A glutamate sits among the largely hydrophobic strands of this site on acyloxyacyl hydrolase from Helicobacter canis, an acidic side chain surrounded by isoleucines and phenylalanines, with a polar loop nearby. The binder is a 63-residue minibinder that lays two helices across this surface. All structures and binding effects described here are computed predictions, and none comes from an experiment.

Target sequence: MGIYADFSEKSFADVYALGFYYAQPNTFFRISGRISLELEAFLPIKPPLKRQIIFGAAQDIILPIYKSLYTGIGIGIYIRSNEGDDGRIGSAFTFGERVFAGFYHRLTHKTTIFYECIIKHYSNGNLERPNIGYNYLGLNAGVAF

Starting binder: GIDDILLLIFFAARIIKLAKEDEDPDDPDGPPEEREPQKKVRKIILSALIAFLKILLERMEEE

This is the structural model for those sequences.
């Protein structure tokens, strides 16, 4: 589960996002990865921005840094409940990109918890205008069984 | 396998397209006060993705 706030050079938290993810580990050229199904709600504070649901799938590539510390990137494809009238992304379709760092902690032989700090970007590759996009900074936490 | 190659193409294509989104088009999106601050953050994200891929490639060569 993750919680995010949008940000720019001039503003912070005009929109919050709340996300729920189901992910499975995989490999990518023998490198650790995970593929996820993702559901997020964008919860705007300012009037021209609109509430919306984002659903999609993403692939992450994960590199260990040191002990339980890791970093990664991910890219996904998403469809939005908004069809392009929020002033940010001109289409229901969007790509999503992320860069993250995380830490895991093994509680038992079956249970691992993890925490991630994530920067995320959504934009549609100039498929349709406008394509200002969304940028989020946030935290993700979960459990692996 | 073929799925690894398709995923690599997907990642490469998206990073190239994201870099092109930052180019100055003849008809820029939205008002400058909204567009420009978001563009600066987008450039930071792009730089981080590229840096990560460089590190990834170096680690693949060491193996």
């Amino acid at each position: 589960m993750g919680i995010y706030a949008d940000f720019s050079e001039k503003s912070f938290a005009d929109v919050y996002a709340l996300g729920f993810y189901y992910a499975q580990p995989n490999t990518f050229f023998r490198i650790s990865g995970r593929i996820s199904l993702e559901l997020e709600a964008f919860l705007p504070i300012k009037p021209p921005l609109k509430r919306q649901i984002i659903f999609g799938a993403a692939q992450d590539i994960i590199l260990p840094i040191y002990k339980s510390l890791y970093t990664g990137i991910g890219i996904g494809i998403y469809i939005r409940s908004n069809e392009g009238d929020d002033g940010r992304i001109g289409s229901a379709f969007t790509f999503g990109e992320r860069v993250f760092a995380g830490f895991y902690h093994r509680l038992t032989h079956k249970t691992t918890i993890f925490y991630e700090c994530i920067i995320k970007h959504y934009s549609n590759g100039n498929l349709e205008r406008p394509n200002i996009g969304y940028n989020y900074l946030g935290l993700n936490a979960g459990v692996a069984f | 396998g073929i799925d690894d190659i398709l995923l690599l193409i997907f990642f490469a294509a998206r990073i190239i397209k994201l870099a092109k989104e930052d180019e100055d088009p003849d008809d820029p999106d939205g008002p400058p006060e909204e567009r420009e601050p978001q563009k600066k953050v987008r450039k930071i994200i792009l730089s981080a993705l590229i840096a990560f891929l460089k590190i990834l490639l170096e680690r693949m060569e060491e193996e």

Each step makes two mutations in the parent sequence, the best design so far, so neither mutation can take sole credit or blame. Mutations carry forward only when a variant replaces the parent.

Do F11I and E21N reduce the binder's affinity for the target? Yes, they are predicted to reduce it sharply. In the parent sequence, Phe11 rests against target Gln59, Ile61, Ile73 and Ile75, while Glu21 hydrogen-bonds to target Ser123, Asn131 and the Gly125 backbone. The variant has no reliable pose, but both replacements are shorter and may fall short of these partners.

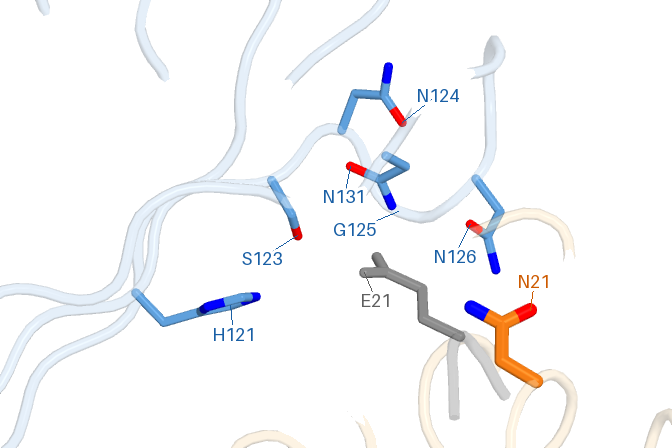
E21N near target Ser123, Gly125 and Asn131, with the old side chain gray, the new one orange and target residues blue. These views use one predicted model apiece and draw its polar contacts as dashes; the text counts only contacts that most of the models share.

How would I5W and E34Y change the interaction with the target? They would be expected to weaken it. Binder Ile5 only grazes target Phe29, and binder Glu34 only brushes target Gly87, Arg88 and Ile132. The variant cannot be placed confidently, and such marginal contacts do not explain the loss.

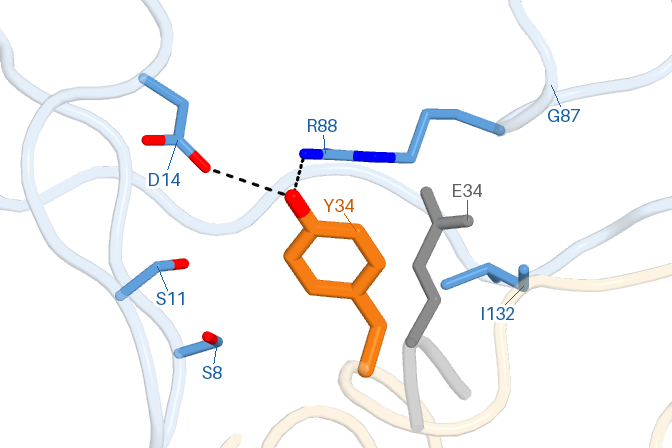
E34Y near target Gly87, Arg88 and Ile132.

Do R42M and L49V make the binder bind the target better? No, predicted binding is far worse. Binder Arg42 hydrogen-bonds to target His121 and the backbones of Asn131 and Ile132, while binder Leu49 meets target Ile73 and Glu97. No dependable complex emerges, plausibly because methionine cannot donate those bonds and valine has less reach.

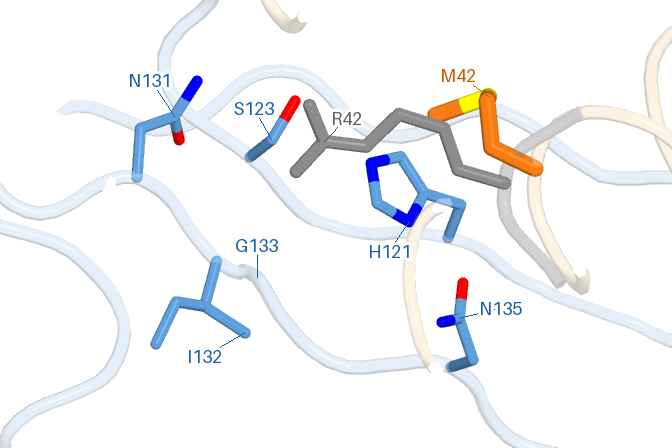
R42M near target His121, Asn131 and Ile132.

Do L8W and E21M improve binding, or are they a liability? They are a large predicted liability. Binder Leu8 lies against target Phe28 and Phe29, where tryptophan may be too bulky, and methionine cannot reproduce binder Glu21's hydrogen bonds. Both explanations are inferences, since the variant's placement is uncertain.

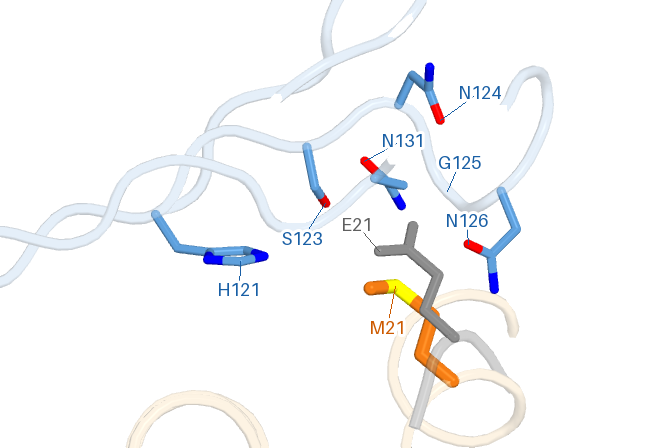
E21M near target Ser123, Gly125 and Asn131.

Do F11M and L49V reduce affinity for the target? Yes, computed affinity falls. Binder Phe11 and Leu49 approach target Ile73 from different helices. The replacements stay hydrophobic yet yield no trustworthy pose, which suggests that side-chain shape and size also matter on these strands.

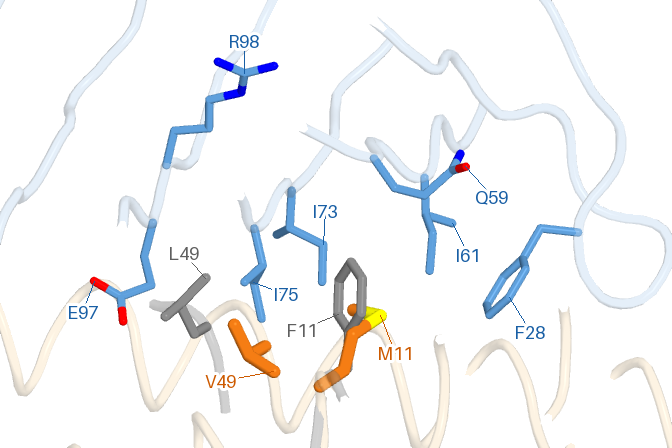
F11M and L49V near target Ile61, Ile73, Ile75 and Glu97.

How would D27R and I45R change the interaction? They would weaken it greatly, by prediction. Binder Asp27 hydrogen-bonds through its backbone to target Arg129, and binder Ile45 sits on target Ile119 and His121. The new arrangement is unresolved, but one arginine may repel Arg129 while the other forces a charge into a packed spot.

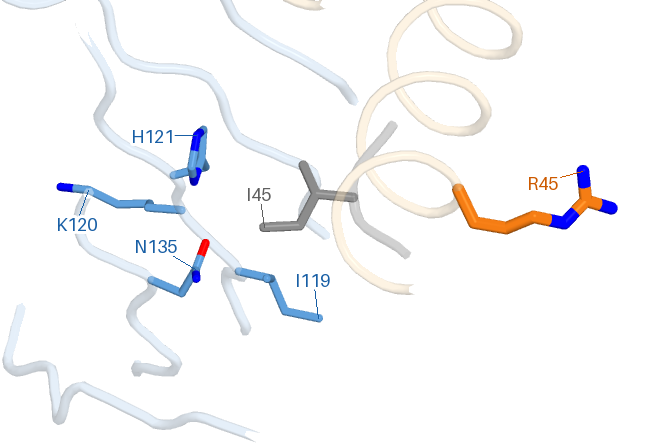
I45R, laid onto the earlier design's pose, near target Ile119, Lys120 and His121.

Do D4V and F52W make the binder bind better? No, modelled binding is much worse. Binder Asp4 touches target Phe28 and Phe29 and hydrogen-bonds to the latter's backbone, which valine's side chain cannot do. Binder Phe52 nestles among target Ile61, Leu63, Thr71, Gly72 and Ile73. Tryptophan may fit poorly there, though no convincing pose is available to show it.

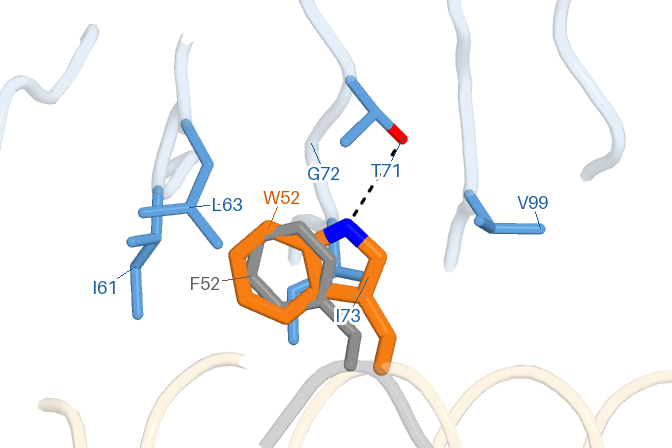
F52W near target Ile61, Leu63, Thr71 and Ile73.

Do R14H and P37F improve binding, or are they a liability? They improve predicted binding, and the variant becomes the parent sequence. Binder Arg14 forms a salt bridge with target Glu97, the glutamate among the strands, and a hydrogen bond with Ser123. His14 instead hydrogen-bonds to Glu97, keeps contact with target Ile75 and Phe95, and adds Gly76. Binder Lys17 now supplies the salt bridge, perhaps because the smaller histidine leaves it room. Binder Phe37 lies against target Phe7, Ser8 and Glu9, where proline meets Glu9 and Lys10.

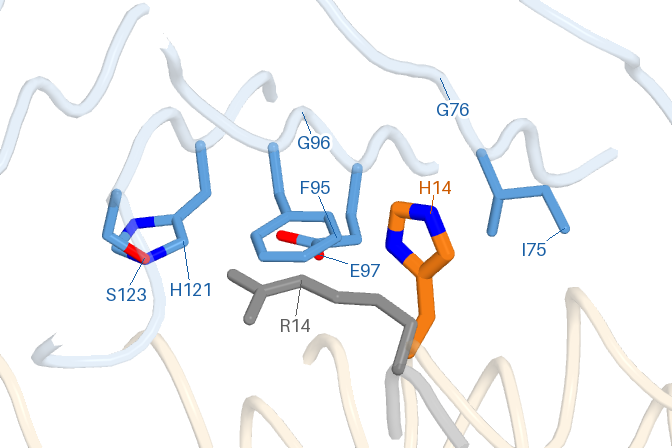
R14H near target Ile75, Gly76, Phe95 and Glu97.

Do K17M and I45L reduce the binder's affinity? Yes, they are predicted to reduce it. Binder Met17 still touches target Phe95 and Gly125 but lacks lysine's salt bridge to Glu97 and hydrogen bond to Ser123, a likely cost. Binder Leu45 keeps isoleucine's contacts with target Glu97 and His121 and adds Arg98.

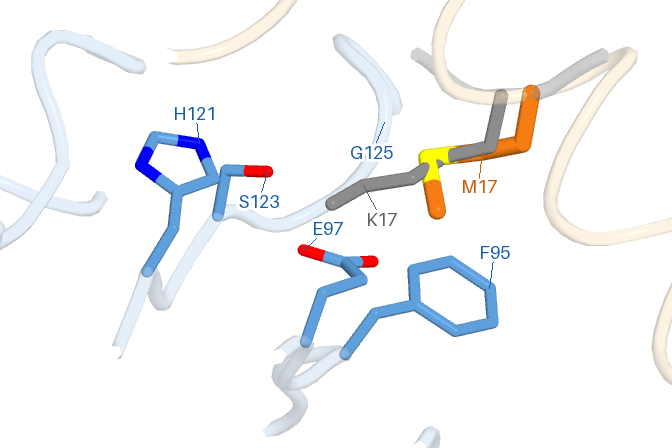
K17M near target Phe95, Glu97 and Ser123.

How would L8V and K17M change the interaction? They would weaken the modelled interaction. Shortening binder Leu8 to valine leaves it almost out of reach of target Phe29, and Met17 again gives up the polar links to target Glu97 and Ser123. Two losses sharing K17M suggest that the lysine matters, without isolating it.

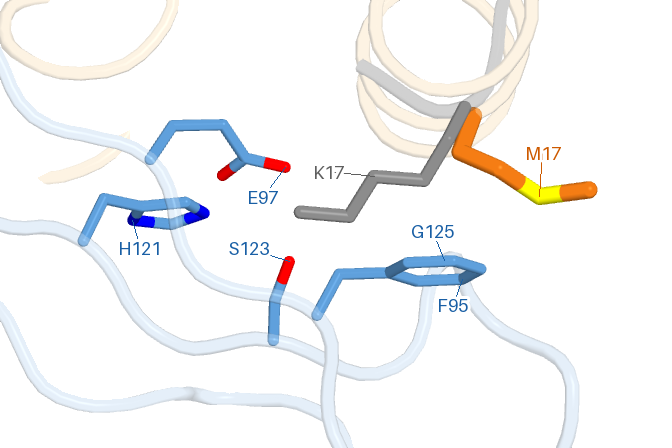
K17M beside target Glu97, Ser123 and Gly125.

Do E34Q and L49P make the binder bind better? No, it is predicted to bind far worse. In the parent sequence, Glu34 contacts target Ser8 and the Glu9 backbone, and Leu49 covers target Ile73 and Ile75. The variant finds no credible placement. Proline lacks a backbone amide hydrogen and probably disrupts the binder's second helix.

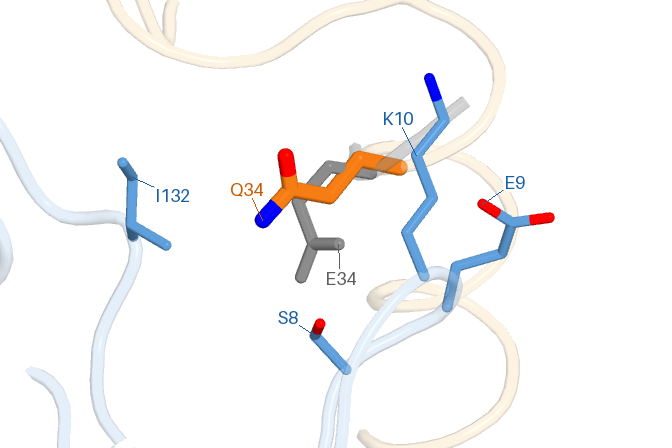
E34Q near target Ser8, Glu9 and Lys10.

Do D4N and M60R improve binding, or are they a liability? They improve computed binding, and both join the parent sequence. Binder Asn4 touches target Phe28 and Phe29 just as aspartate does, and Arg60 touches Phe29 like methionine, so the local contacts do not explain the gain. Farther away, binder Asp24 and Asp26 gain salt bridges to target Arg129, while binder Asp29 lets go of target Pro130 and Asn131.

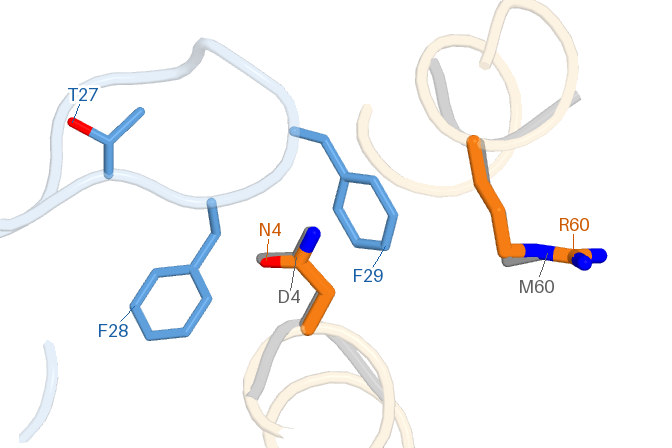
D4N and M60R near target Thr27, Phe28 and Phe29.

Do E21M and E33A reduce affinity for the target? Yes, predicted affinity drops. Binder Met21 leans on target His121 and Ser123 but loses glutamate's hydrogen bonds to Ser123, Asn131 and the Gly125 backbone. Packing seems a poor substitute in this polar corner. Binder position 33 hardly reaches the target before or after.

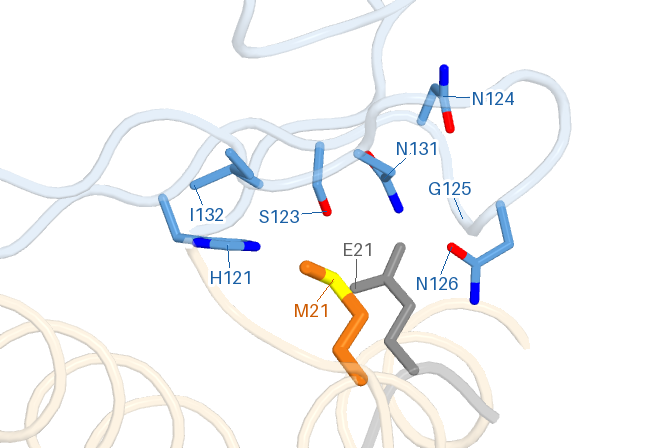
E21M near target His121, Ser123, Gly125 and Asn131.

How would F37L and L56Q change the interaction? They would be expected to weaken it severely. Binder Phe37, which now lies against target Phe12 and Asn135, keeps only Phe12 as leucine. Binder Leu56 contacts target Phe29, whereas the polar Gln56 meets Ile31 instead. Binder Asp3 and Asn4 also lose target Phe28, so poorer coverage of the target's aromatic rings may be responsible.

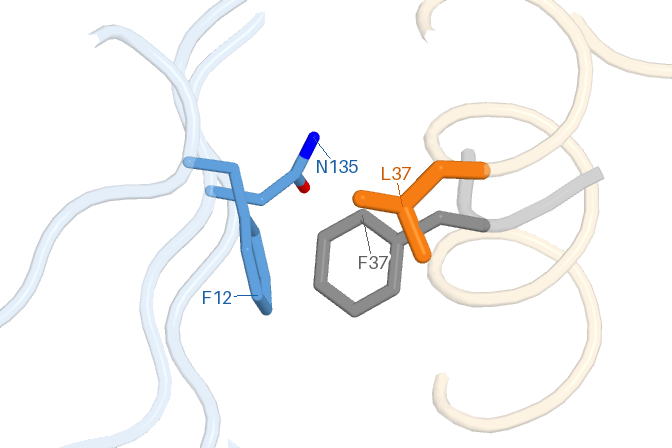
F37L near target Phe12 and Asn135.

Do Q38N and F52Y make the binder bind better? Yes, predicted binding goes up, and this variant is the new parent sequence. Binder Tyr52 keeps the ring against target Ile61, Leu63 and Ile73 and adds hydrogen bonds to Thr71 and the backbones of Thr71 and Gly72. Its hydroxyl appears to suit the polar rim of this hydrophobic patch. Binder Asn38 hydrogen-bonds to target Asn135, replacing glutamine's bond to the Ile132 backbone. Elsewhere, binder Glu21 gains a bond to target His121, and binder Phe37 reaches target Tyr136 and Leu137.

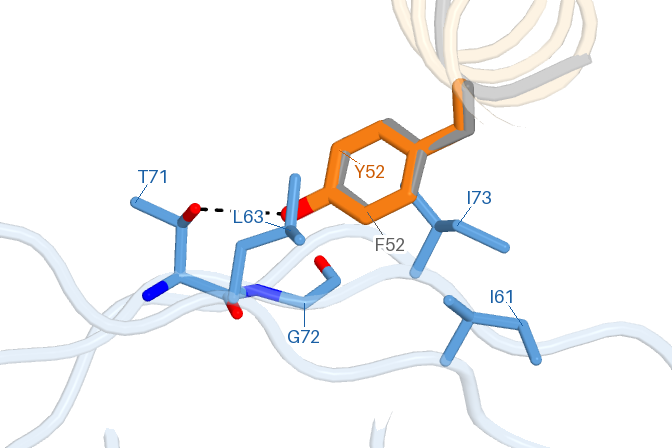
F52Y near target Ile61, Leu63, Thr71 and Gly72.

Do D26Q and L49M improve binding, or are they a liability? They are a predicted liability. Binder Gln26 trades aspartate's salt bridge with target Arg129 for a hydrogen bond and loses the bond to the Asn131 backbone. Binder Met49 keeps target Ile73 and Ile75 and adds Glu97, but binder Phe10 comes away from target Ile75, Gly76 and Ile77. Either loss could contribute.

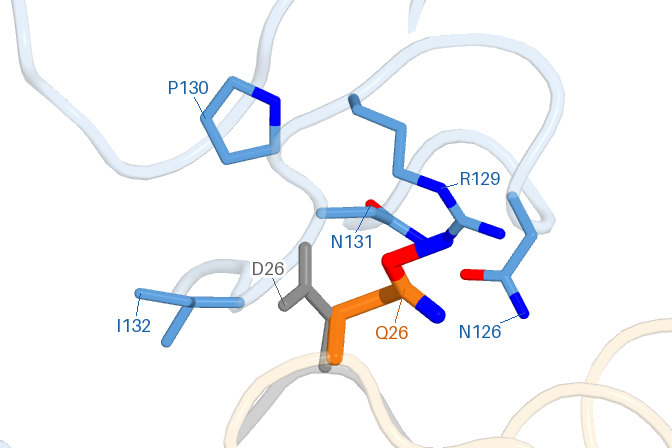
D26Q near target Asn126, Arg129 and Asn131.

Do D26N and V41Q reduce the binder's affinity? Yes, they lower modelled affinity. Binder Asn26 merely touches target Arg129, without the salt bridge or the bond to Asn131. Since asparagine is about the size of aspartate, the charge may be what counts. However, binder Gln41 also loses valine's hydrophobic contact with target Ile119, keeping only Asn135.

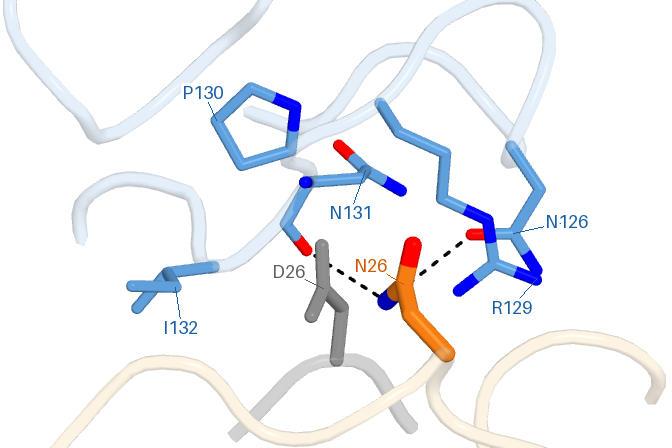
D26N near target Arg129, Pro130 and Asn131.

How would N4R and Y52W change the interaction? They are predicted to weaken it greatly. Binder Arg4 keeps target Phe29 but loses Phe28. Binder Trp52 covers tyrosine's patch and even reaches target Ile62, yet makes none of the hydrogen bonds to Thr71 and Gly72. Both variants with tryptophan here fare badly, though both also alter binder position 4.

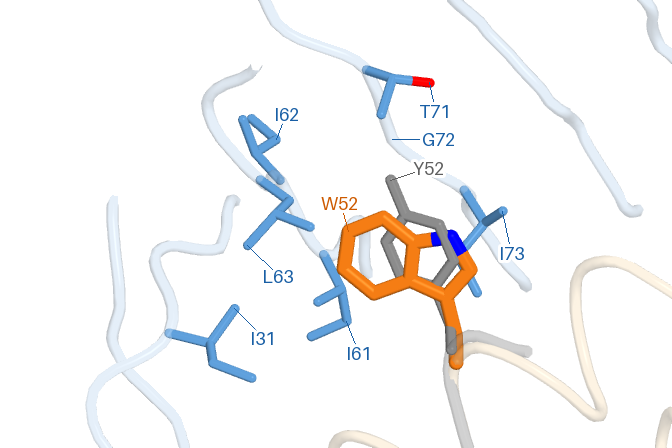
Y52W near target Ile61, Ile62, Thr71 and Gly72.

Which design comes out best? It is the one carrying D4N, R14H, P37F, Q38N, F52Y and M60R, which has a confidently modelled interface and is predicted to bind far better than the starting binder.

Its sequence: GIDNILLLIFFAAHIIKLAKEDEDPDDPDGPPEEREFNKKVRKIILSALIAYLKILLERREEE

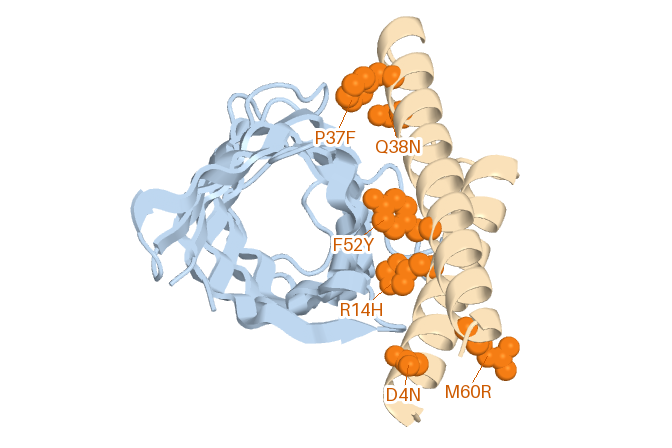
The whole final complex, with the target pale blue, the binder pale orange and side chains that differ from the start as orange spheres.

What does this target want from a binder? The predictions favor hydrophobic cover for the strands, supplied by binder Phe10, Phe11, Val41, Ile45 and Leu49, with Leu8 and Leu56 against target Phe29. They favor an aromatic ring at binder position 37, near target Phe12, and a tyrosine at 52 that both packs and hydrogen-bonds.

They also favor matched polar partners: binder His14 and Lys17 for target Glu97, binder Glu21 for target His121, Ser123 and Asn131, binder Asn38 for target Asn135, and binder Asp24 and Asp26 for target Arg129. Although the evidence comes from paired mutations, the predictions argue against removing the binder's charges at 17, 21 or 26, shrinking its side chains at 11, 37 or 49, putting polar residues at 41, 45 or 56, or placing proline at 49 or tryptophan at 52.